# Refining an antibody against a phage-related protein

The target is a phage-related protein from Pseudomonadota, possibly a single domain of it. The site combines a proline-rich loop with neighbouring strands, and the binder is an antibody Fv, a pair of heavy and light variable domains.

Target sequence: MKKISAHFFKTDSGNQPVKEWLLMLGDPDKKIIGQDIKSIEFGWPRDYQPPTLVKNLHGKVNEVRSNISDGRIARVLFAVIDQKMVLLHGFVKKSQKTPKADLDLAKSRLRDYERG

Starting antibody: VH: DVQLQESGPSLVKPSQTLSLTCSVTGDSISRDFWSWIRKFPGNRLEYMGFVNFDGYTYYNPSLKSRISITRDTSKNQYYLDLNSVTTEDTATYYCANGEMDYWGQGTLVTVSA VL: DIVLTQSPATLSVTPGNSVSLSCRASQSVRNHLHWYQQKSHESPRLLIKYATTLESGIPSRFSGSGSGTDFTLSINSVETEDFGMYFCQQNRIKLFTFGGGTKLEIK

On the target, the loop includes Arg46 through Thr52, while the strands contribute Val54 through Leu57, Asn62 and Asn67. Numbering runs sequentially along each chain, not by an antibody scheme. All structures and outcomes here come from computer prediction, with nothing measured in an assay. Each round makes one or more swaps in the working design, the best so far, and is judged against it.

1. Does light Phe96Met weaken or strengthen binding to the target? It greatly strengthens predicted binding and enters the working design. In CDR-L3, both side chains rest against target Pro51, although light Lys94 loses its contact with that proline after the swap. Methionine is nonpolar like phenylalanine but more flexible, so it may fit the rigid proline ring better.

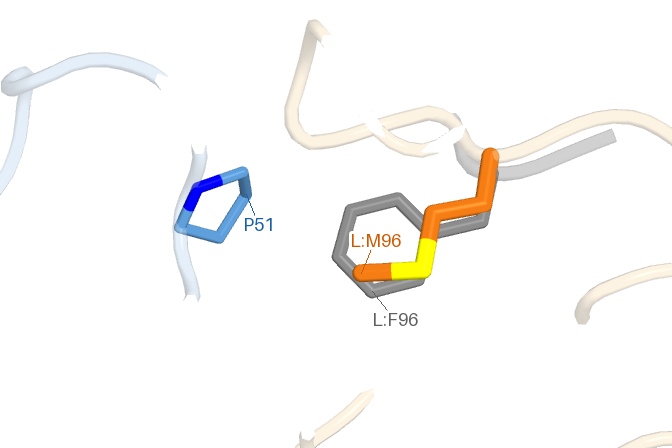
Light Phe96Met beside target Pro51, with the old side chain gray, the new one orange and the target blue. Throughout, dashed lines are the polar contacts of just the one model drawn; the text counts only contacts that most of the models share.

2. Does the light Arg30Lys variant gain or lose affinity compared with the working design? It gains predicted affinity and is carried forward. This CDR-L1 arginine, originally paired with target Asp36, by now only grazes target Gln35, and lysine makes no lasting contact. Elsewhere, heavy Arg31 settles against target Asn56, so the benefit may be indirect.

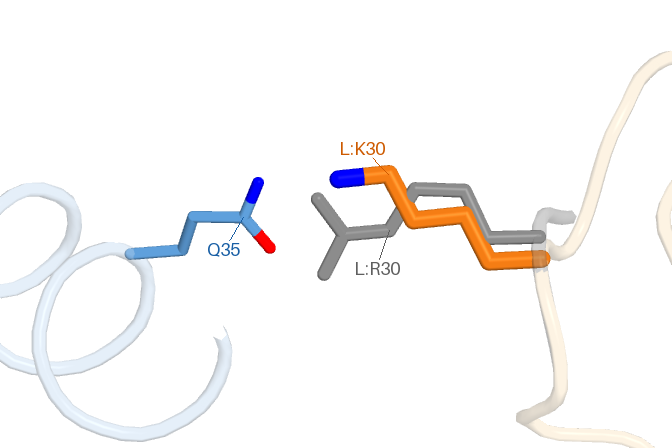
Light Arg30Lys, shown with target Gln35.

3. True or false: light His32Tyr would favor binding? False; predicted binding is about the same, and histidine stays. Either ring at this CDR-L1 position lies against target Pro50. Flat aromatic faces pair well with proline, and tyrosine's extra size and hydroxyl appear to add little.

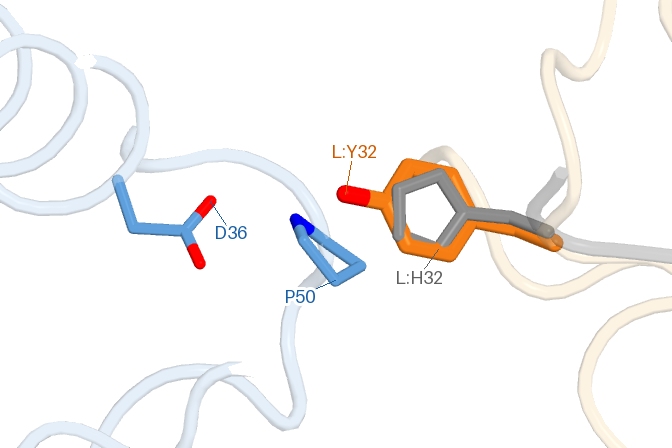
Light His32Tyr with target Asp36 and Pro50.

4. Would you keep heavy Asp32Ser or drop it? Drop it; modelled binding suffers badly. The CDR-H1 aspartate both touches target Lys55 and forms a salt bridge with it. Serine still touches the lysine but has no negative charge to offer, which suggests that the charge pairing is what matters here.

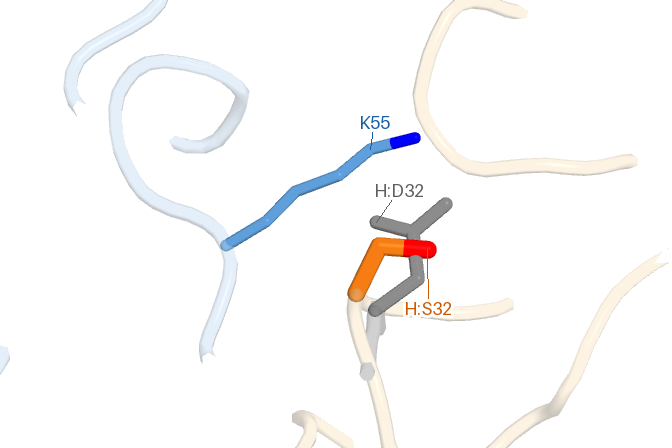
Heavy Asp32Ser beside target Lys55.

5. Do heavy Tyr56Ile and heavy Asp101Glu together weaken or strengthen binding? They sharply weaken it in the prediction and are discarded. Beforehand, the CDR-H2 tyrosine leans on target Arg46 and the CDR-H3 aspartate hydrogen-bonds to target Gln96. The variant cannot be placed reliably on the target, so its contacts are unknown. Removing the ring, lengthening the acid or both could be responsible.

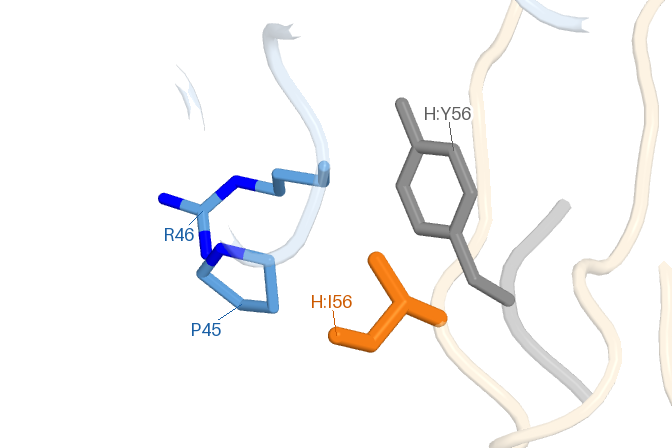
Heavy Tyr56Ile with target Pro45 and Arg46.

6. Is affinity gained or lost with heavy Asp54Phe? Much predicted affinity is lost, so aspartate remains. In CDR-H2, a salt bridge to target Arg46 gives way to packing against target Trp44 and Pro45. Other contacts form around the target loop, but heavy Arg31 and Asp32 stop packing against target Asn56 and Lys55. The added nonpolar contact apparently cannot repay these losses.

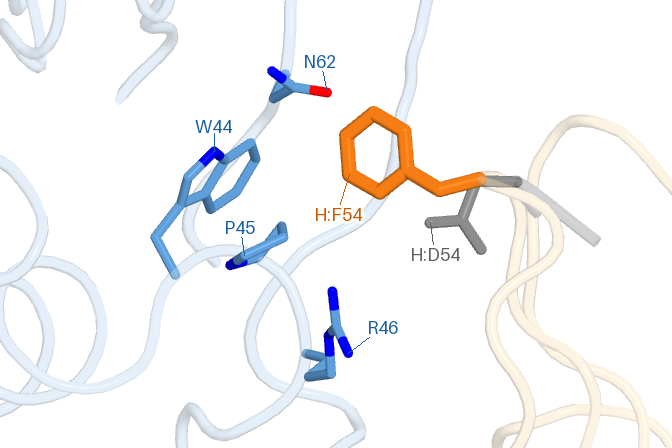
Heavy Asp54Phe with target Trp44, Pro45, Arg46 and Asn62.

7. Is it true that light Tyr50Thr would favor binding? No; it is predicted to disfavor binding and is set aside. Both residues at this CDR-L2 position touch target Asn67, while elsewhere heavy Arg31 loses its packing against target Asn56. The smaller threonine may cover the target less well than a broad ring, though the distant change could also contribute.

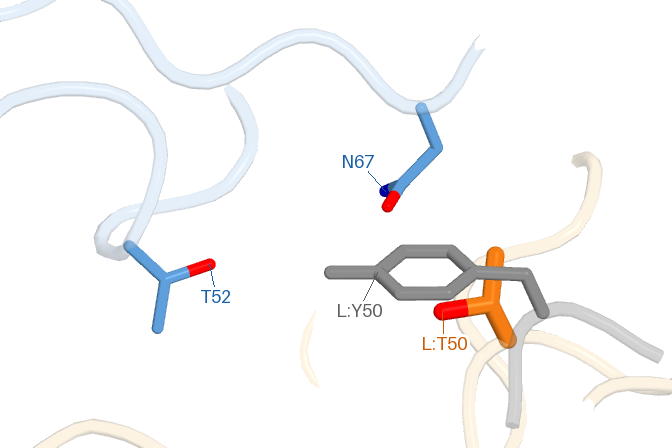
Light Tyr50Thr with target Thr52 and Asn67.

8. Should heavy Arg31Lys be kept or dropped? Drop it; computed binding falls steeply. The CDR-H1 arginine lies against target Asn56, and their backbones share a hydrogen bond. Lysine merely brushes target Lys55, Asn56 and Leu57, and heavy Asp32 loses its packing on target Lys55. Since the charge is unchanged, arginine's shape probably helps seat this loop along the strand.

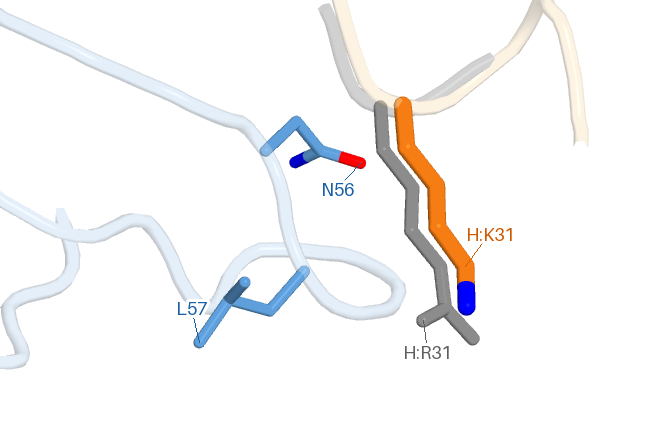
Heavy Arg31Lys with target Asn56 and Leu57.

9. Does pairing heavy Phe33Gly with light Lys94Ser weaken or strengthen binding? It weakens predicted binding severely, and neither swap is kept. The CDR-H1 phenylalanine covers target Pro51 and Thr52, whereas glycine holds no stable contact. The CDR-L3 lysine hydrogen-bonds to the backbone of target Arg46 and pairs with target Asp47, whereas serine only skims the loop. New contacts elsewhere do not compensate, and the two losses cannot be weighed separately.

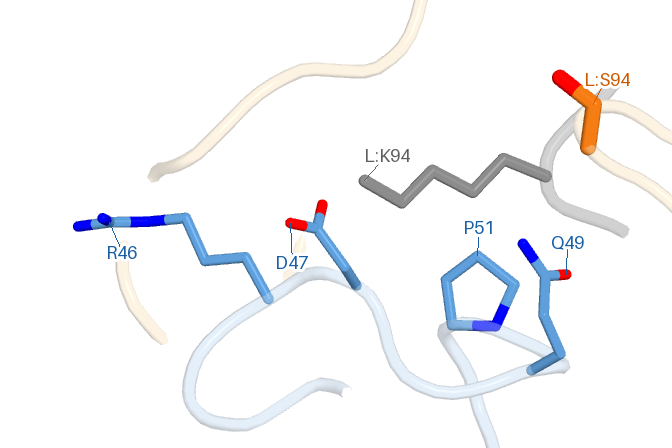
Light Lys94Ser with target Arg46, Asp47, Gln49 and Pro51.

10. Does a variant with light Ile93Tyr and light Lys94Val gain or lose affinity? It is expected to lose a great deal and is rejected. In CDR-L3, the isoleucine has only glancing contact with target Gln49 and Pro51, while the lysine bonds to target Arg46 and Asp47. No trustworthy complex emerges for the variant. Valine cannot form a salt bridge, a plausible cause, but the bulky tyrosine may also interfere.

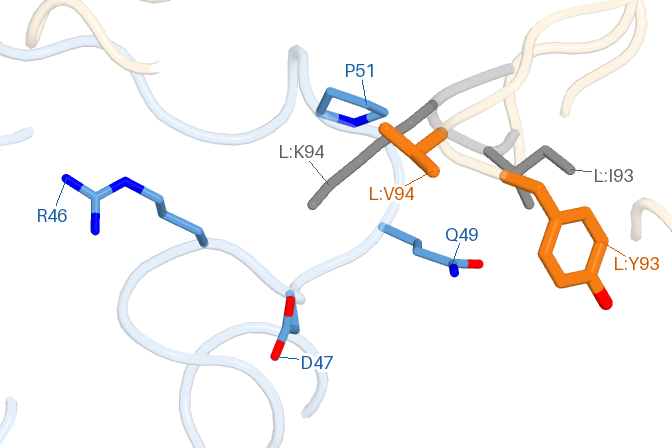
Light Lys94Val and Ile93Tyr with target Arg46, Asp47, Gln49 and Pro51.

11. True or false: heavy Asp54Gln would favor binding? False; it strongly disfavors modelled binding, and the working design stands. Glutamine hydrogen-bonds to the backbone of target Pro45 in place of the salt bridge to target Arg46. Packing grows around the loop but recedes at target Lys55, and light Lys94 loses its hydrogen bond. Together with round 6, this points to a need for negative charge here.

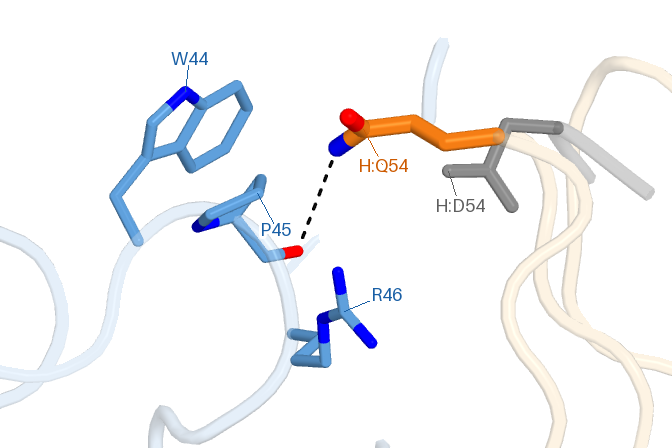
Heavy Asp54Gln with target Trp44, Pro45 and Arg46.

12. Would you keep or drop heavy Ser30Thr combined with light Arg92Leu? Keep both; predicted binding improves. In CDR-H1, serine and threonine alike hardly reach target Asn56. In CDR-L3, leucine gives up arginine's hydrogen bond to target Gln49 and sits loosely beside target Gln49, Pro50 and Pro51. These contacts do not explain the gain, and neither swap can claim it alone.

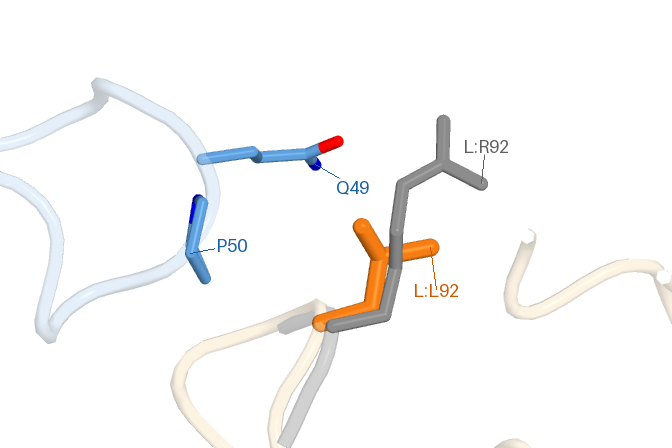
Light Arg92Leu with target Gln49 and Pro50.

13. Do heavy Phe53Thr and light Asn91Ile weaken or strengthen binding? Together they greatly weaken computed binding and are left behind. The CDR-H2 phenylalanine spans target Val54, Lys55 and Asn56; threonine touches that lysine and hydrogen-bonds to the asparagine's backbone. Light position 91, in CDR-L3, stays at the margin of the proline loop. Among other shifts, heavy Arg31 loses its backbone bond. The missing ring is a reasonable suspect, though it is not tested alone.

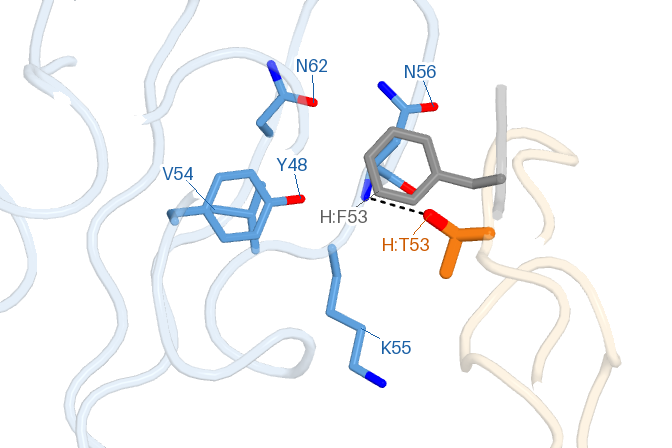
Heavy Phe53Thr with target Tyr48, Val54, Lys55, Asn56 and Asn62.

14. Does light His32Tyr gain or lose affinity in the updated working design? Neither; predicted affinity is roughly conserved, so histidine is retained. As in round 3, both rings meet target Pro50. Heavy Asp32 loses its close packing with target Lys55 at little apparent cost, consistent with charge being its main contribution.

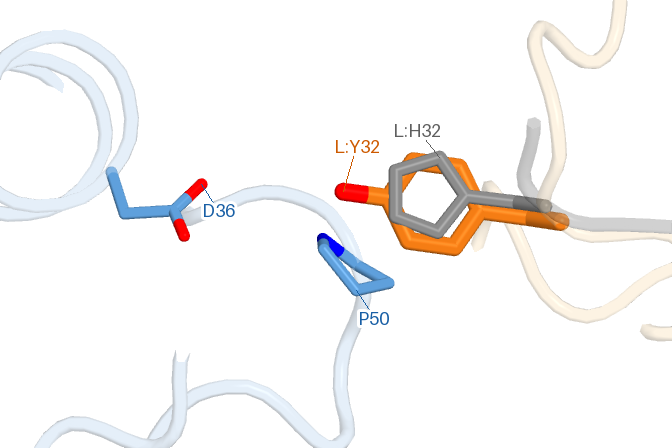
Light His32Tyr, shown with target Asp36 and Pro50.

15. Is it true that heavy Tyr56Met with heavy Glu99Asn would favor binding? No; the pair is predicted to disfavor it heavily and is dropped. Methionine preserves tyrosine's contact with target Arg46. In CDR-H3, glutamate presses on target Thr52 and forms a salt bridge with target Arg65, while the shorter, neutral asparagine scarcely reaches either. Lost charge may be the cause, but so may the lost ring, which is also missing in round 5.

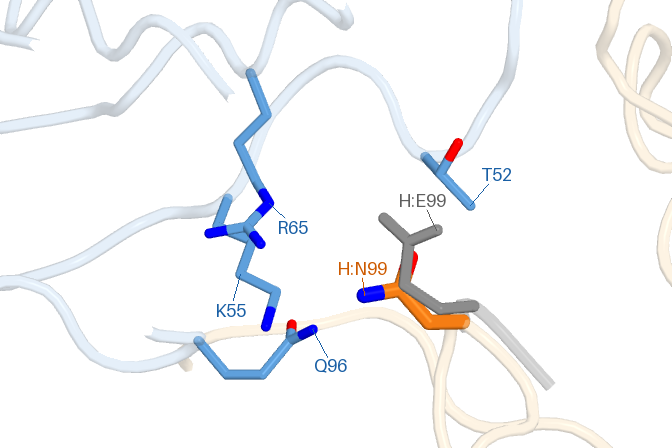
Heavy Glu99Asn with target Thr52, Lys55, Arg65 and Gln96.

16. Would you keep or drop the variant with heavy Phe53Thr and light Leu92Ala? Drop it; expected binding suffers greatly. Threonine rests only on target Asn56, giving up the ring's contact with target Val54 and Lys55. Alanine, like leucine, makes only faint contact with the loop. The echo of round 13 casts further suspicion on the heavy swap, although it again has a partner.

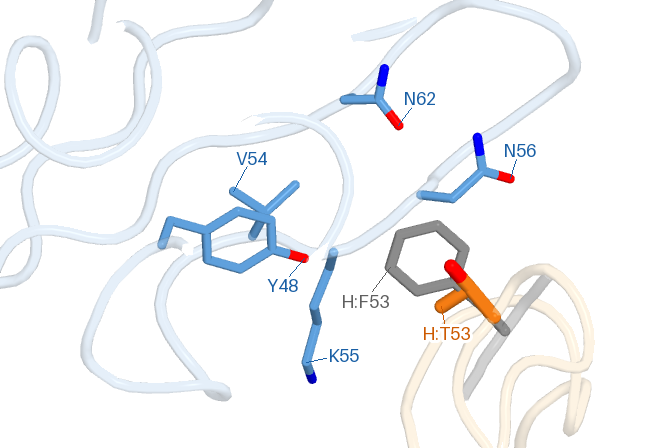
Heavy Phe53Thr, shown with target Tyr48, Val54, Lys55, Asn56 and Asn62.

17. Does heavy Phe33Leu weaken or strengthen binding? It strengthens predicted binding and is adopted. Leucine maintains the CDR-H1 contact with target Pro51 and Thr52 that glycine loses in round 9. Heavy Phe50 and light Lys94 now close on target Pro51, and light Leu92 on target Gln49, though heavy Glu99 stops packing against target Thr52. A somewhat smaller nonpolar side chain may let its neighbours draw in.

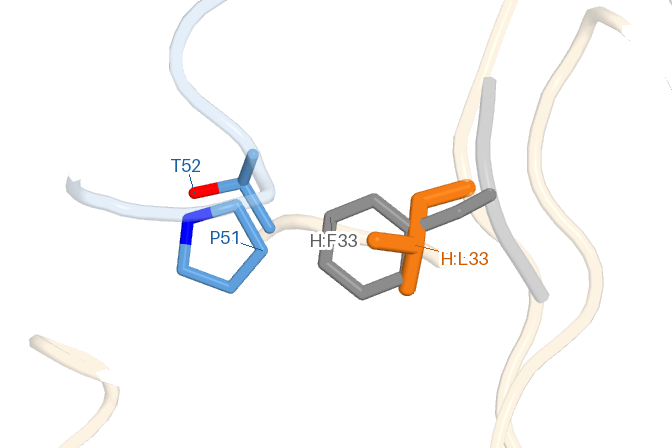
Heavy Phe33Leu with target Pro51 and Thr52.

The best design overall comes from round 17 and is predicted to bind far better than the starting antibody. It carries heavy Ser30Thr and Phe33Leu, along with light Arg30Lys, Arg92Leu and Phe96Met.

Final antibody: VH: DVQLQESGPSLVKPSQTLSLTCSVTGDSITRDLWSWIRKFPGNRLEYMGFVNFDGYTYYNPSLKSRISITRDTSKNQYYLDLNSVTTEDTATYYCANGEMDYWGQGTLVTVSA VL: DIVLTQSPATLSVTPGNSVSLSCRASQSVKNHLHWYQQKSHESPRLLIKYATTLESGIPSRFSGSGSGTDFTLSINSVETEDFGMYFCQQNLIKLMTFGGGTKLEIK

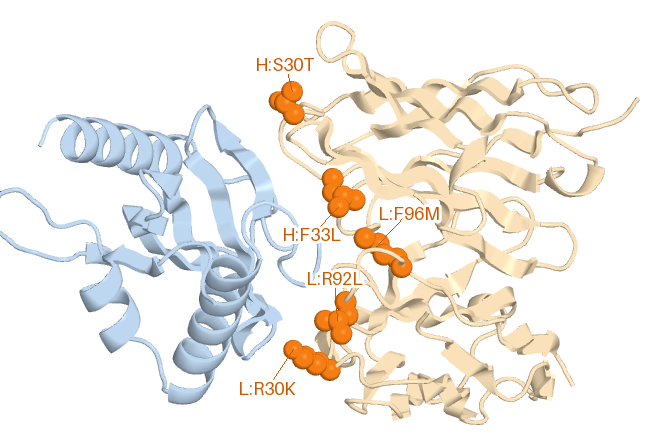
The whole final complex, with the target pale blue, the antibody pale orange and the side chains that differ from the start as orange spheres.

What does this target want from a binder? Around target Pro51, the predictions favor adaptable nonpolar side chains: heavy Leu33 and light Met96 each outperform phenylalanine, and heavy Phe50 joins them in the final interface. Beside target Pro50, histidine and tyrosine serve about equally at light position 32.

Around that patch, they favor matched charges, with heavy Asp32 facing target Lys55, heavy Asp54 facing target Arg46 and light Lys94 facing target Asp47. They also favor heavy Arg31 along target Asn56 and light Tyr50 over target Asn67. The rings of heavy Phe53 and Tyr56 and the acid of heavy Glu99 look worth keeping, though for these, as for light Lys94, the evidence comes only from paired swaps.

The predictions argue against neutralizing either aspartate, cutting broad contacting side chains down to small ones, or assuming lysine can always stand in for arginine. That swap helps at light position 30, where contact is faint, and costs dearly at heavy position 31, where the antibody meets the target's strand.